# Designing a minibinder against a DUF411 protein

The target is a DUF411 domain-containing protein from Sphingomonadales.

Target sequence: MKVEDGARRRWKLPASCALMSALLSSCGTSEPVNNKAATGEPAAPQVQAAAPTKAEVITVFRDPNCGCCSLWAERARQAGYDVRVTDRPDMASVKQRYGVPTDLASCHTSLVGGYVIEGHVPAEDVDRLLRERPKDIKGIAVAGMPSGSPGMESPDGAKEPFNVVAFGADGRTSLYRSVKG

Starting binder sequence: QSDEEQLRYVEENRDDVVEFYKKFPQFMPGALEMSDEELFEAIRENPHSRMLIYDLHRPYKERQARRAAAQ

Modelled complex:
Amino acid sequence: MKVEDGARRRWKLPASCALMSALLSSCGTSEPVNNKAATGEPAAPQVQAAAPTKAEVITVFRDPNCGCCSLWAERARQAGYDVRVTDRPDMASVKQRYGVPTDLASCHTSLVGGYVIEGHVPAEDVDRLLRERPKDIKGIAVAGMPSGSPGMESPDGAKEPFNVVAFGADGRTSLYRSVKG
Amino acid sequence: QSDEEQLRYVEENRDDVVEFYKKFPQFMPGALEMSDEELFEAIRENPHSRMLIYDLHRPYKERQARRAAAQ
């Protein structure tokens, strides 16, 4: 025993193997041939590789009562993304945490591939962002809820022009794409 | 358009905004199961619903009115 500090010693007993030996015990003679417990392996086959056509997962943060935010998630799924929606009661805190400029804020905030996607950004702009992976951009945004943007489709098909804007970690912004109506 | 302007628009257009969400319930799940009074209060108290009315319903209504006047 080391004599440095006898009051404190690490307890290392790994008694965990007792966890579950639920066995056994009869000295009966039924020979237990192959009781490979019901093979749970059939649950192993993966089908998820066939559902999304794109590798990246999009996480969407939204207010639970935002219907158009869910419609954007559906458009992103239709574009081939695996989309996971997380309801948050505190969207202002989410936007501040991820550095969304106030003048670019929208109803929901998404994360994909280390980038921030603010609002109703067209899937083609997300595709381009992930293909190019620019180092000076933290995210891209569509401010507000422009009519005709993904998830904001007007019932009469009308579309308003809007901008996709890139923003950096320092809050600097630049035009990413001008979308015509 | 400030939050105040959006709220005023919703309050001044009560029947129109309720009708819009009931006609297009994809924008507010559960709208068809609410009374008109319940739905109006849900719209009025939710900043996202007010913003959608101001940004989507208001221009839609103006286009429909122009289309009707041109017929």
């Amino acid at each position: 025993m080391k004599v440095e500090d006898g009051a404190r010693r690490r307890w290392k007993l790994p008694a965990s193997c007792a966890l579950m030996s639920a066995l056994l015990s009869s000295c009966g003679t039924s020979e237990p041939v192959n009781n490979k417990a019901a093979t749970g392996e059939p649950a192993a086959p993966q089908v998820q590789a066939a559902a999304p056509t794109k590798a990246e997962v999009i996480t969407v943060f939204r207010d639970p009562n935002c219907g158009c935010c869910s419609l954007w998630a559906e458009r992103a799924r239709q574009a081939g993304y695996d989309v996971r929606v997380t309801d948050r009661p505190d969207m202002a805190s989410v936007k501040q945490r991820y550095g969304v400029p106030t003048d670019l804020a929208s109803c929901h905030t998404s994360l994909v591939g280390g980038y921030v996607i603010e609002g109703h950004v067209p899937a083609e702009d997300v595709d381009r962002l992930l293909r190019e992976r620019p180092k000076d951009i933290k995210g891209i945004a569509v401010a507000g809820m422009p009519s005709g943007s993904p998830g904001m489709e007007s019932p009469d098909g009308a579309k308003e022009p809007f901008n996709v804007v890139a923003f950096g970690a320092d809050g600097r912004t630049s035009l990413y794409r001008s979308v015509k109506g | 358009q400030s939050d105040e302007e959006q709220l005023r628009y919703v309050e001044e257009n009560r029947d129109d905004v309720v009708e819009f969400y009931k006609k297009f319930p994809q924008f507010m799940p559960g709208a068809l199961e609410m009374s008109d009074e319940e739905l109006f209060e849900a719209i009025r108290e939710n900043p996202h619903s007010r913003m959608l009315i101001y940004d989507l319903h208001r221009p839609y209504k103006e286009r429909q009115a122009r289309r009707a006047a041109a017929q």

Every structure and outcome here is a prediction drawn from a computer model of the interface, not a measurement.

## 1. Position 52

What happens if we mutate leucine 52 to phenylalanine, in the binder's third helix?

Prediction: The mutation is predicted to strengthen binding, and this variant becomes the baseline. Leu52 rests against the target's Cys68 and Met152; Phe52 keeps both and also reaches Met145. A broad aromatic ring probably fits these nonpolar, sulfur-containing side chains more fully.

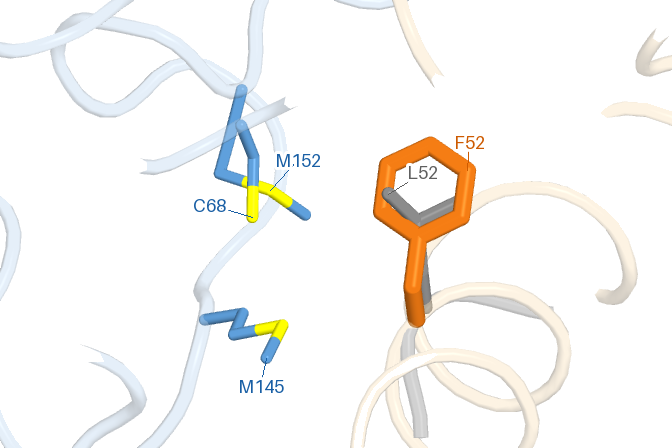
Leucine 52 to phenylalanine, with the old side chain in gray, the new one in orange, and target residues Cys68, Met145 and Met152 in blue. The close-ups each come from a single predicted structure, whose polar contacts are dashed; the text goes by what most predictions agree on, which may be fewer bonds.

## 2. Positions 29 and 56

What about proline 29 to asparagine in a binder loop, together with leucine 56 to threonine in helix 3?

Prediction: The variant scores far below the baseline and is dropped. Pro29 only grazes target Gly67, whereas Asn29 hydrogen-bonds to the target backbone at Pro64 and Asn65. However, Leu56 lies against target Ser147, Met152 and Ser154, while the shorter Thr56 merely brushes Met145 and Met152. Lost packing may outweigh the new bonds, though neither mutation is tested alone.

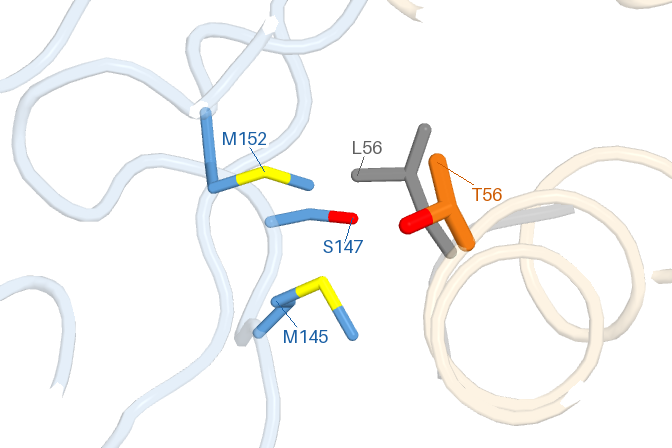
Leucine 56 to threonine near target Met145, Ser147 and Met152, with the old binder laid onto the new pose.

## 3. Positions 6, 28, 48 and 66

How does the binder fare with glutamine 6 to lysine, methionine 28 to phenylalanine, histidine 48 to glutamine and arginine 66 to alanine?

Prediction: The calculation favors the combination, which becomes the baseline. Positions 6 (helix 1), 28 (loop) and 66 (helix 3) make no lasting target contact before or after. In helix 3, Gln48 meets target Asp63 and Cys107 just as histidine does. Elsewhere, binder Pro29 settles against target Gly67, while binder Leu56 loses some packing. These contacts do not explain the gain.

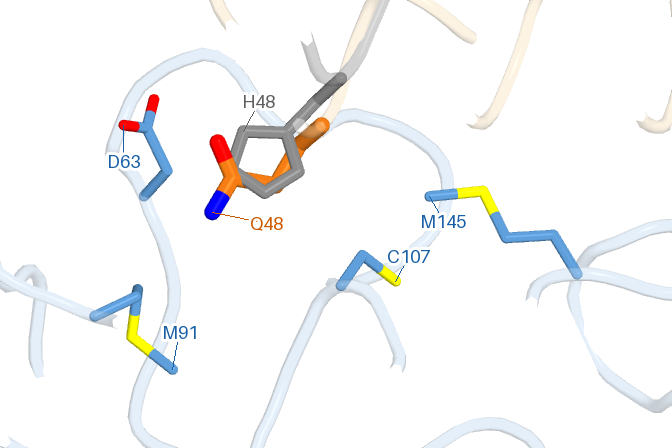
Histidine 48 to glutamine, with target Asp63, Met91, Cys107 and Met145.

## 4. Position 51

What follows from changing methionine 51 to tyrosine in binder helix 3?

Prediction: This is predicted to weaken binding greatly, so methionine stays. Met51 nestles against target Ser106, Gly144 and Met145, but Tyr51 only skims Met145. The binder shifts, and its Asp55 loses a hydrogen bond to the Met145 backbone. A rigid ring apparently cannot follow the surface as flexible methionine does.

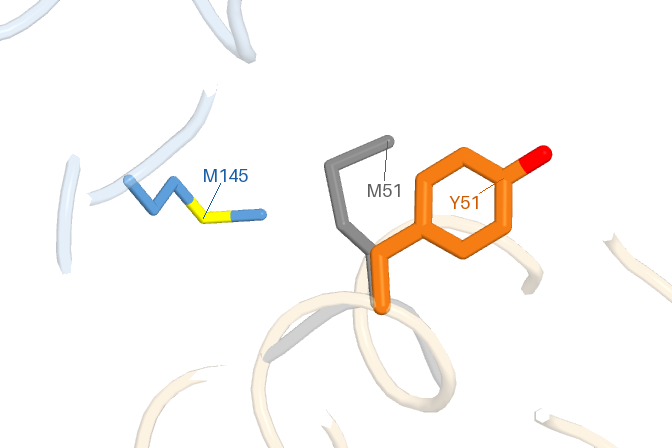
Methionine 51 to tyrosine beside target Met145, with the old binder laid onto the new pose.

## 5. Positions 27 and 63

What if we pair phenylalanine 27 to lysine, in the binder's loop, with arginine 63 to valine in helix 3?

Prediction: The pair is strongly disfavored by the calculation and is discarded. In the baseline, Phe27 touches target Leu71 and Pro155, while Arg63 hydrogen-bonds to target Ser154, forms a salt bridge with Asp156 and contacts Ala158. The variant cannot be placed reliably on the target. Losing the nonpolar ring, the charge pairing or both could be responsible.

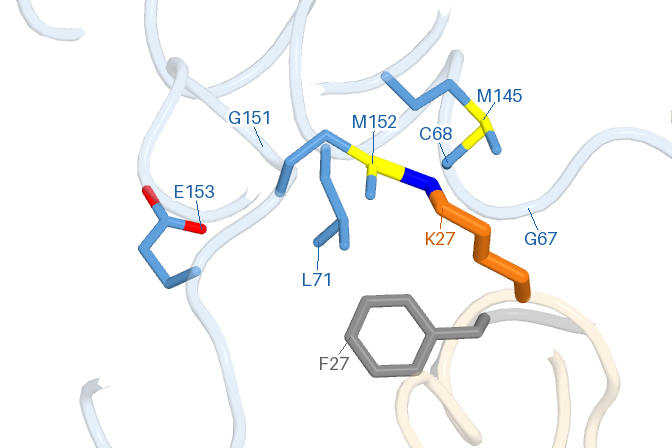
Phenylalanine 27 to lysine, with target residues including Gly67, Cys68, Leu71 and Met152.

## 6. Position 60

How does tyrosine 60 to asparagine, in binder helix 3, compare?

Prediction: It scores below the baseline and is not kept. Tyr60 leans on target Pro155 and Asp156, whereas Asn60 hardly reaches Ser154 and Asp156. Binder Gln64 also loses its hydrogen bond to Asp156. Aromatic rings stack well against proline, and a small amide is probably a poor substitute.

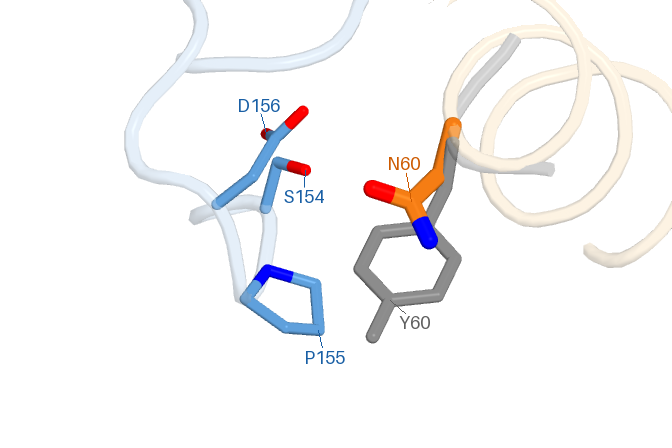
Tyrosine 60 to asparagine, with target Ser154, Pro155 and Asp156.

## 7. Position 52

What do we expect from phenylalanine 52 to arginine in binder helix 3?

Prediction: The mutation is predicted to be very harmful, and Phe52 remains. Arg52 still touches target Cys68 and Met145, but trades Met152 for Cys66. The likely cost is placing a charge among nonpolar side chains with no acidic partner.

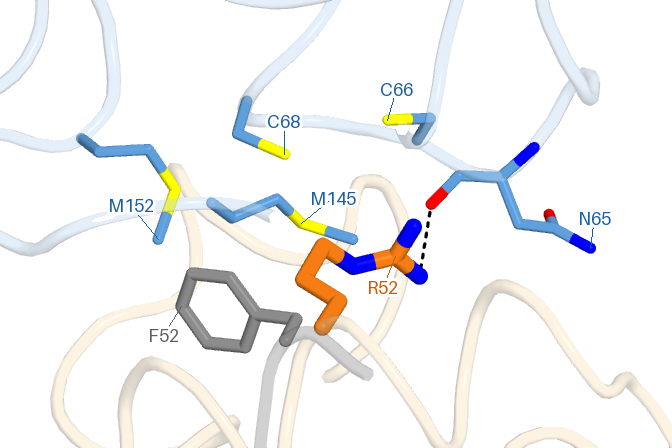
Phenylalanine 52 to arginine, with target Asn65, Cys66, Cys68, Met145 and Met152.

## 8. Position 55

What is the effect of aspartate 55 to alanine in binder helix 3?

Prediction: The change is predicted to be harmless but no improvement, so the baseline stands. Ala55 keeps contact with target Met145 while giving up aspartate's hydrogen bond to its backbone. Gains elsewhere may compensate, including a hydrogen bond from binder Gln48 to the backbone of target Cys107.

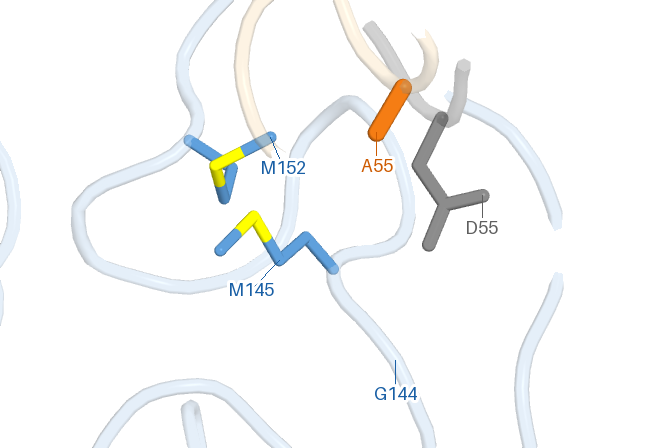
Aspartate 55 to alanine, with target Gly144, Met145 and Met152.

## 9. Position 20

And phenylalanine 20 to valine, in the binder's first helix?

Prediction: The variant scores about level with the baseline and is not adopted. The smaller Val20 loses phenylalanine's contact with target Pro155, and the binder shifts. Its Phe27 moves from target Leu71 to Cys68, and its Pro29 from target Gly67 to Asn65. The new contacts seem to offset the lost ones.

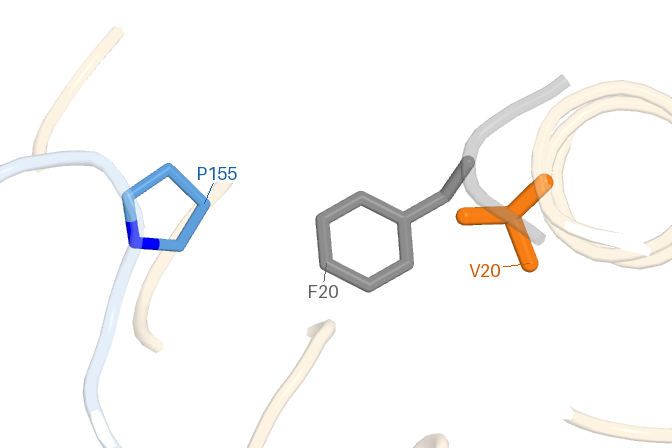
Phenylalanine 20 to valine, with target Pro155.

## 10. Position 48

Where does glutamine 48 to phenylalanine, in binder helix 3, leave us?

Prediction: Computed binding is essentially unchanged, and Gln48 stays. Phe48 keeps glutamine's contacts with target Asp63 and Cys107 and adds Met91. Touching more of the target does not necessarily improve a design.

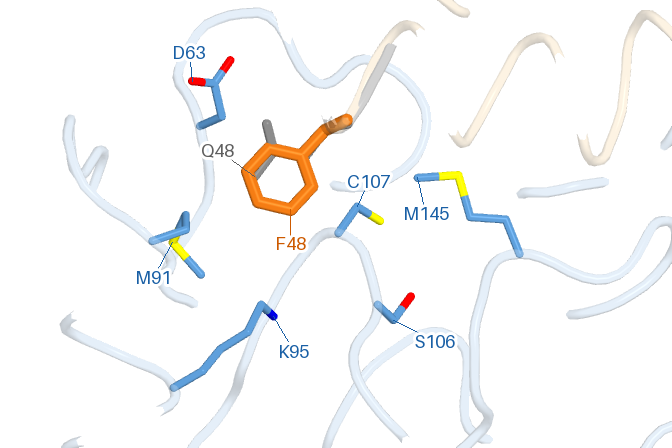
Glutamine 48 to phenylalanine, with target residues including Asp63, Met91 and Cys107.

## 11. Positions 27 and 55

What happens with phenylalanine 27 to leucine in the binder's loop, plus aspartate 55 to tryptophan in helix 3?

Prediction: Together they are predicted to diminish binding, and neither is kept. Leu27 retains target Pro155 but loses Leu71. Trp55 gives up the hydrogen bond to target Met145, spreads across Gly144, Met145 and Pro146, and bonds through its own backbone to Ser147. The binder also shifts. Either the lost ring at 27 or the added bulk at 55 could be at fault.

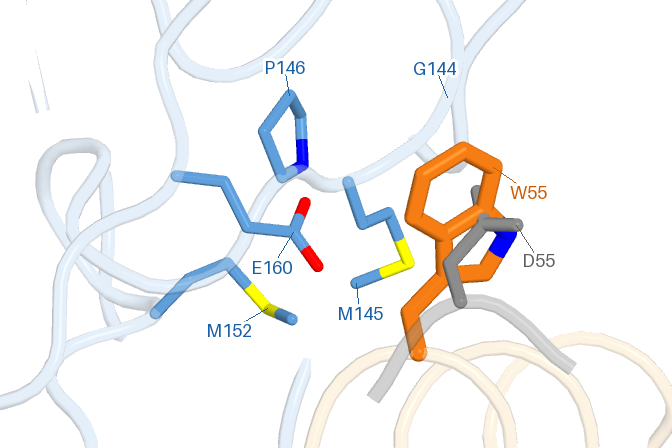
Aspartate 55 to tryptophan, with target residues including Gly144, Met145 and Pro146.

## 12. Positions 52 and 56

How about phenylalanine 52 to tyrosine with leucine 56 to histidine, both in binder helix 3?

Prediction: The calculation disfavors this variant, so the baseline holds. Tyr52 touches the same target residues as Phe52. His56 keeps leucine's contact with target Met152, adds Ser154 and hydrogen-bonds to Ser147, but binder Phe20 and Phe24 lose target Pro155. Polar groups may be costly beside the target's methionines, though the mutations' effects cannot be separated.

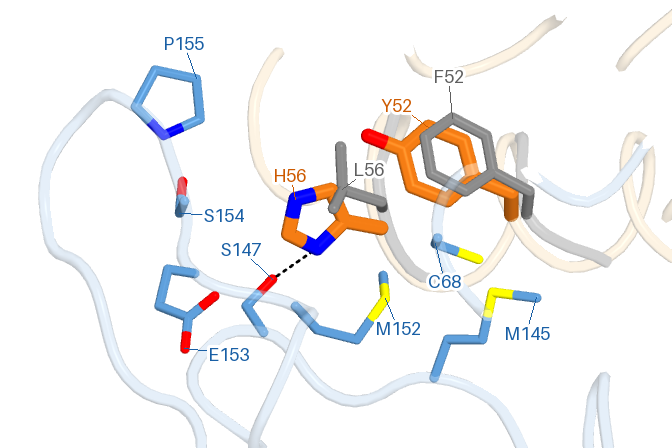
Leucine 56 to histidine and phenylalanine 52 to tyrosine near target Cys68, Met145, Ser147 and Met152, with the old binder laid onto the new pose.

## 13. Positions 16 and 30

What comes of aspartate 16 to glutamate in binder helix 1, with glycine 30 to asparagine in the loop?

Prediction: The pair is predicted to boost binding and joins the baseline. Neither position touches the target consistently, before or after. Elsewhere, binder Gln26 gains target Leu71, binder Leu56 gains target Ser147, and binder Pro29 moves from target Gly67 to Asn65. Replacing flexible glycine might settle the loop, but neither mutation can be credited alone.

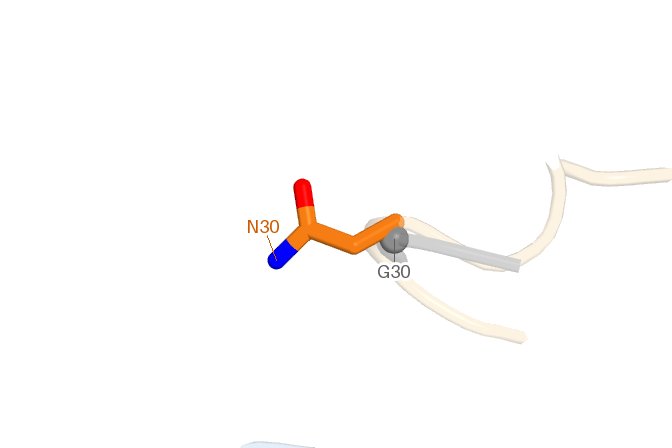
Glycine 30 to asparagine, with no target residue near enough to draw.

## 14. Positions 28 and 60

What if we combine phenylalanine 28 to asparagine in the binder's loop with tyrosine 60 to valine in helix 3?

Prediction: Binding is predicted to weaken sharply, and both mutations are dropped. In this baseline Phe28 touches target Asn65, a contact Asn28 lacks. Val60 replaces tyrosine's packing against target Pro155 and Asp156 with glancing contacts at Ser154 and Asp156. Binder Phe27 also loses its backbone hydrogen bond to target Gly67. The result fits a preference for a ring at 60, although the loop mutation may contribute.

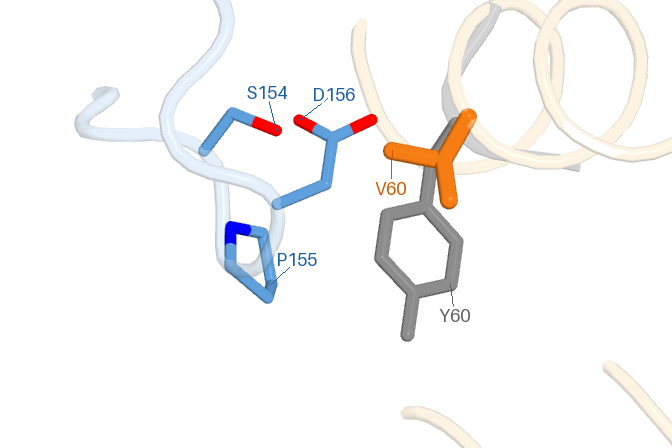
Tyrosine 60 to valine, with target Ser154, Pro155 and Asp156.

## 15. Position 22

What does lysine 22 to arginine do in binder helix 1?

Prediction: It is predicted to be neutral, and Lys22 stays. Both side chains are positively charged, and neither makes sustained contact with the target.

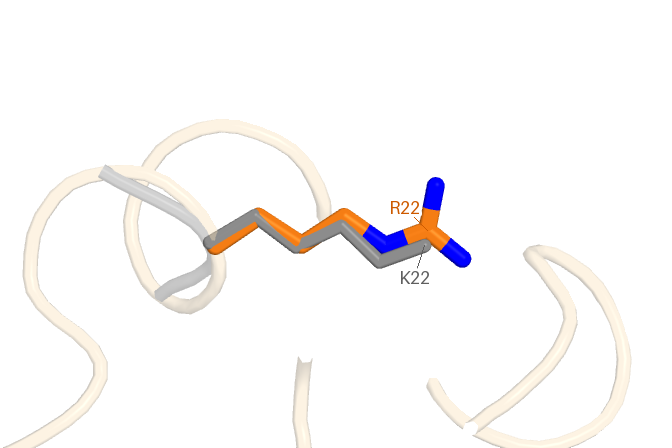
Lysine 22 to arginine, with no target residue near enough to draw.

## What this target wants from a binder

The best design is variant 13, which scores far above the start and has a confidently predicted interface. It carries Lys6, Glu16, Phe28, Asn30, Gln48, Phe52 and Ala66.

Final binder sequence: QSDEEKLRYVEENRDEVVEFYKKFPQFFPNALEMSDEELFEAIRENPQSRMFIYDLHRPYKERQAARAAAQ

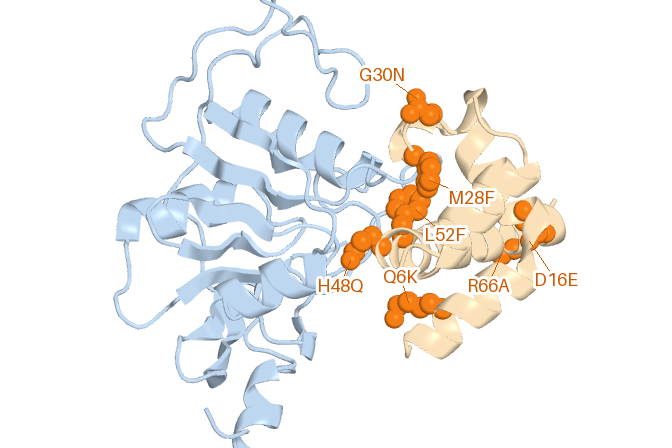
The final complex, with the target in pale blue, the binder in pale orange and side chains that differ from the start as orange spheres.

The predictions favor a nonpolar face on binder helix 3 against target Cys68, Met145 and Met152: phenylalanine at 52, flexible methionine at 51 and probably leucine at 56, which is changed only in pairs. Farther along, they favor aromatic Tyr60 against target Pro155 and Asp156. Paired mutations also suggest keeping binder Arg63, whose charge complements target Asp156, and the binder's loop rings Phe27 and Phe28, beside target Leu71 and Asn65 respectively.

Binder positions 20, 48 and 55 appear more tolerant, accepting valine, phenylalanine and alanine respectively with little predicted change. Positions without direct contacts can matter too, as 16 and 30 show together.

The predictions disfavor a positive charge at 52, a bulky tyrosine at 51 and small side chains at 60. They also caution against trading nonpolar packing for new hydrogen bonds.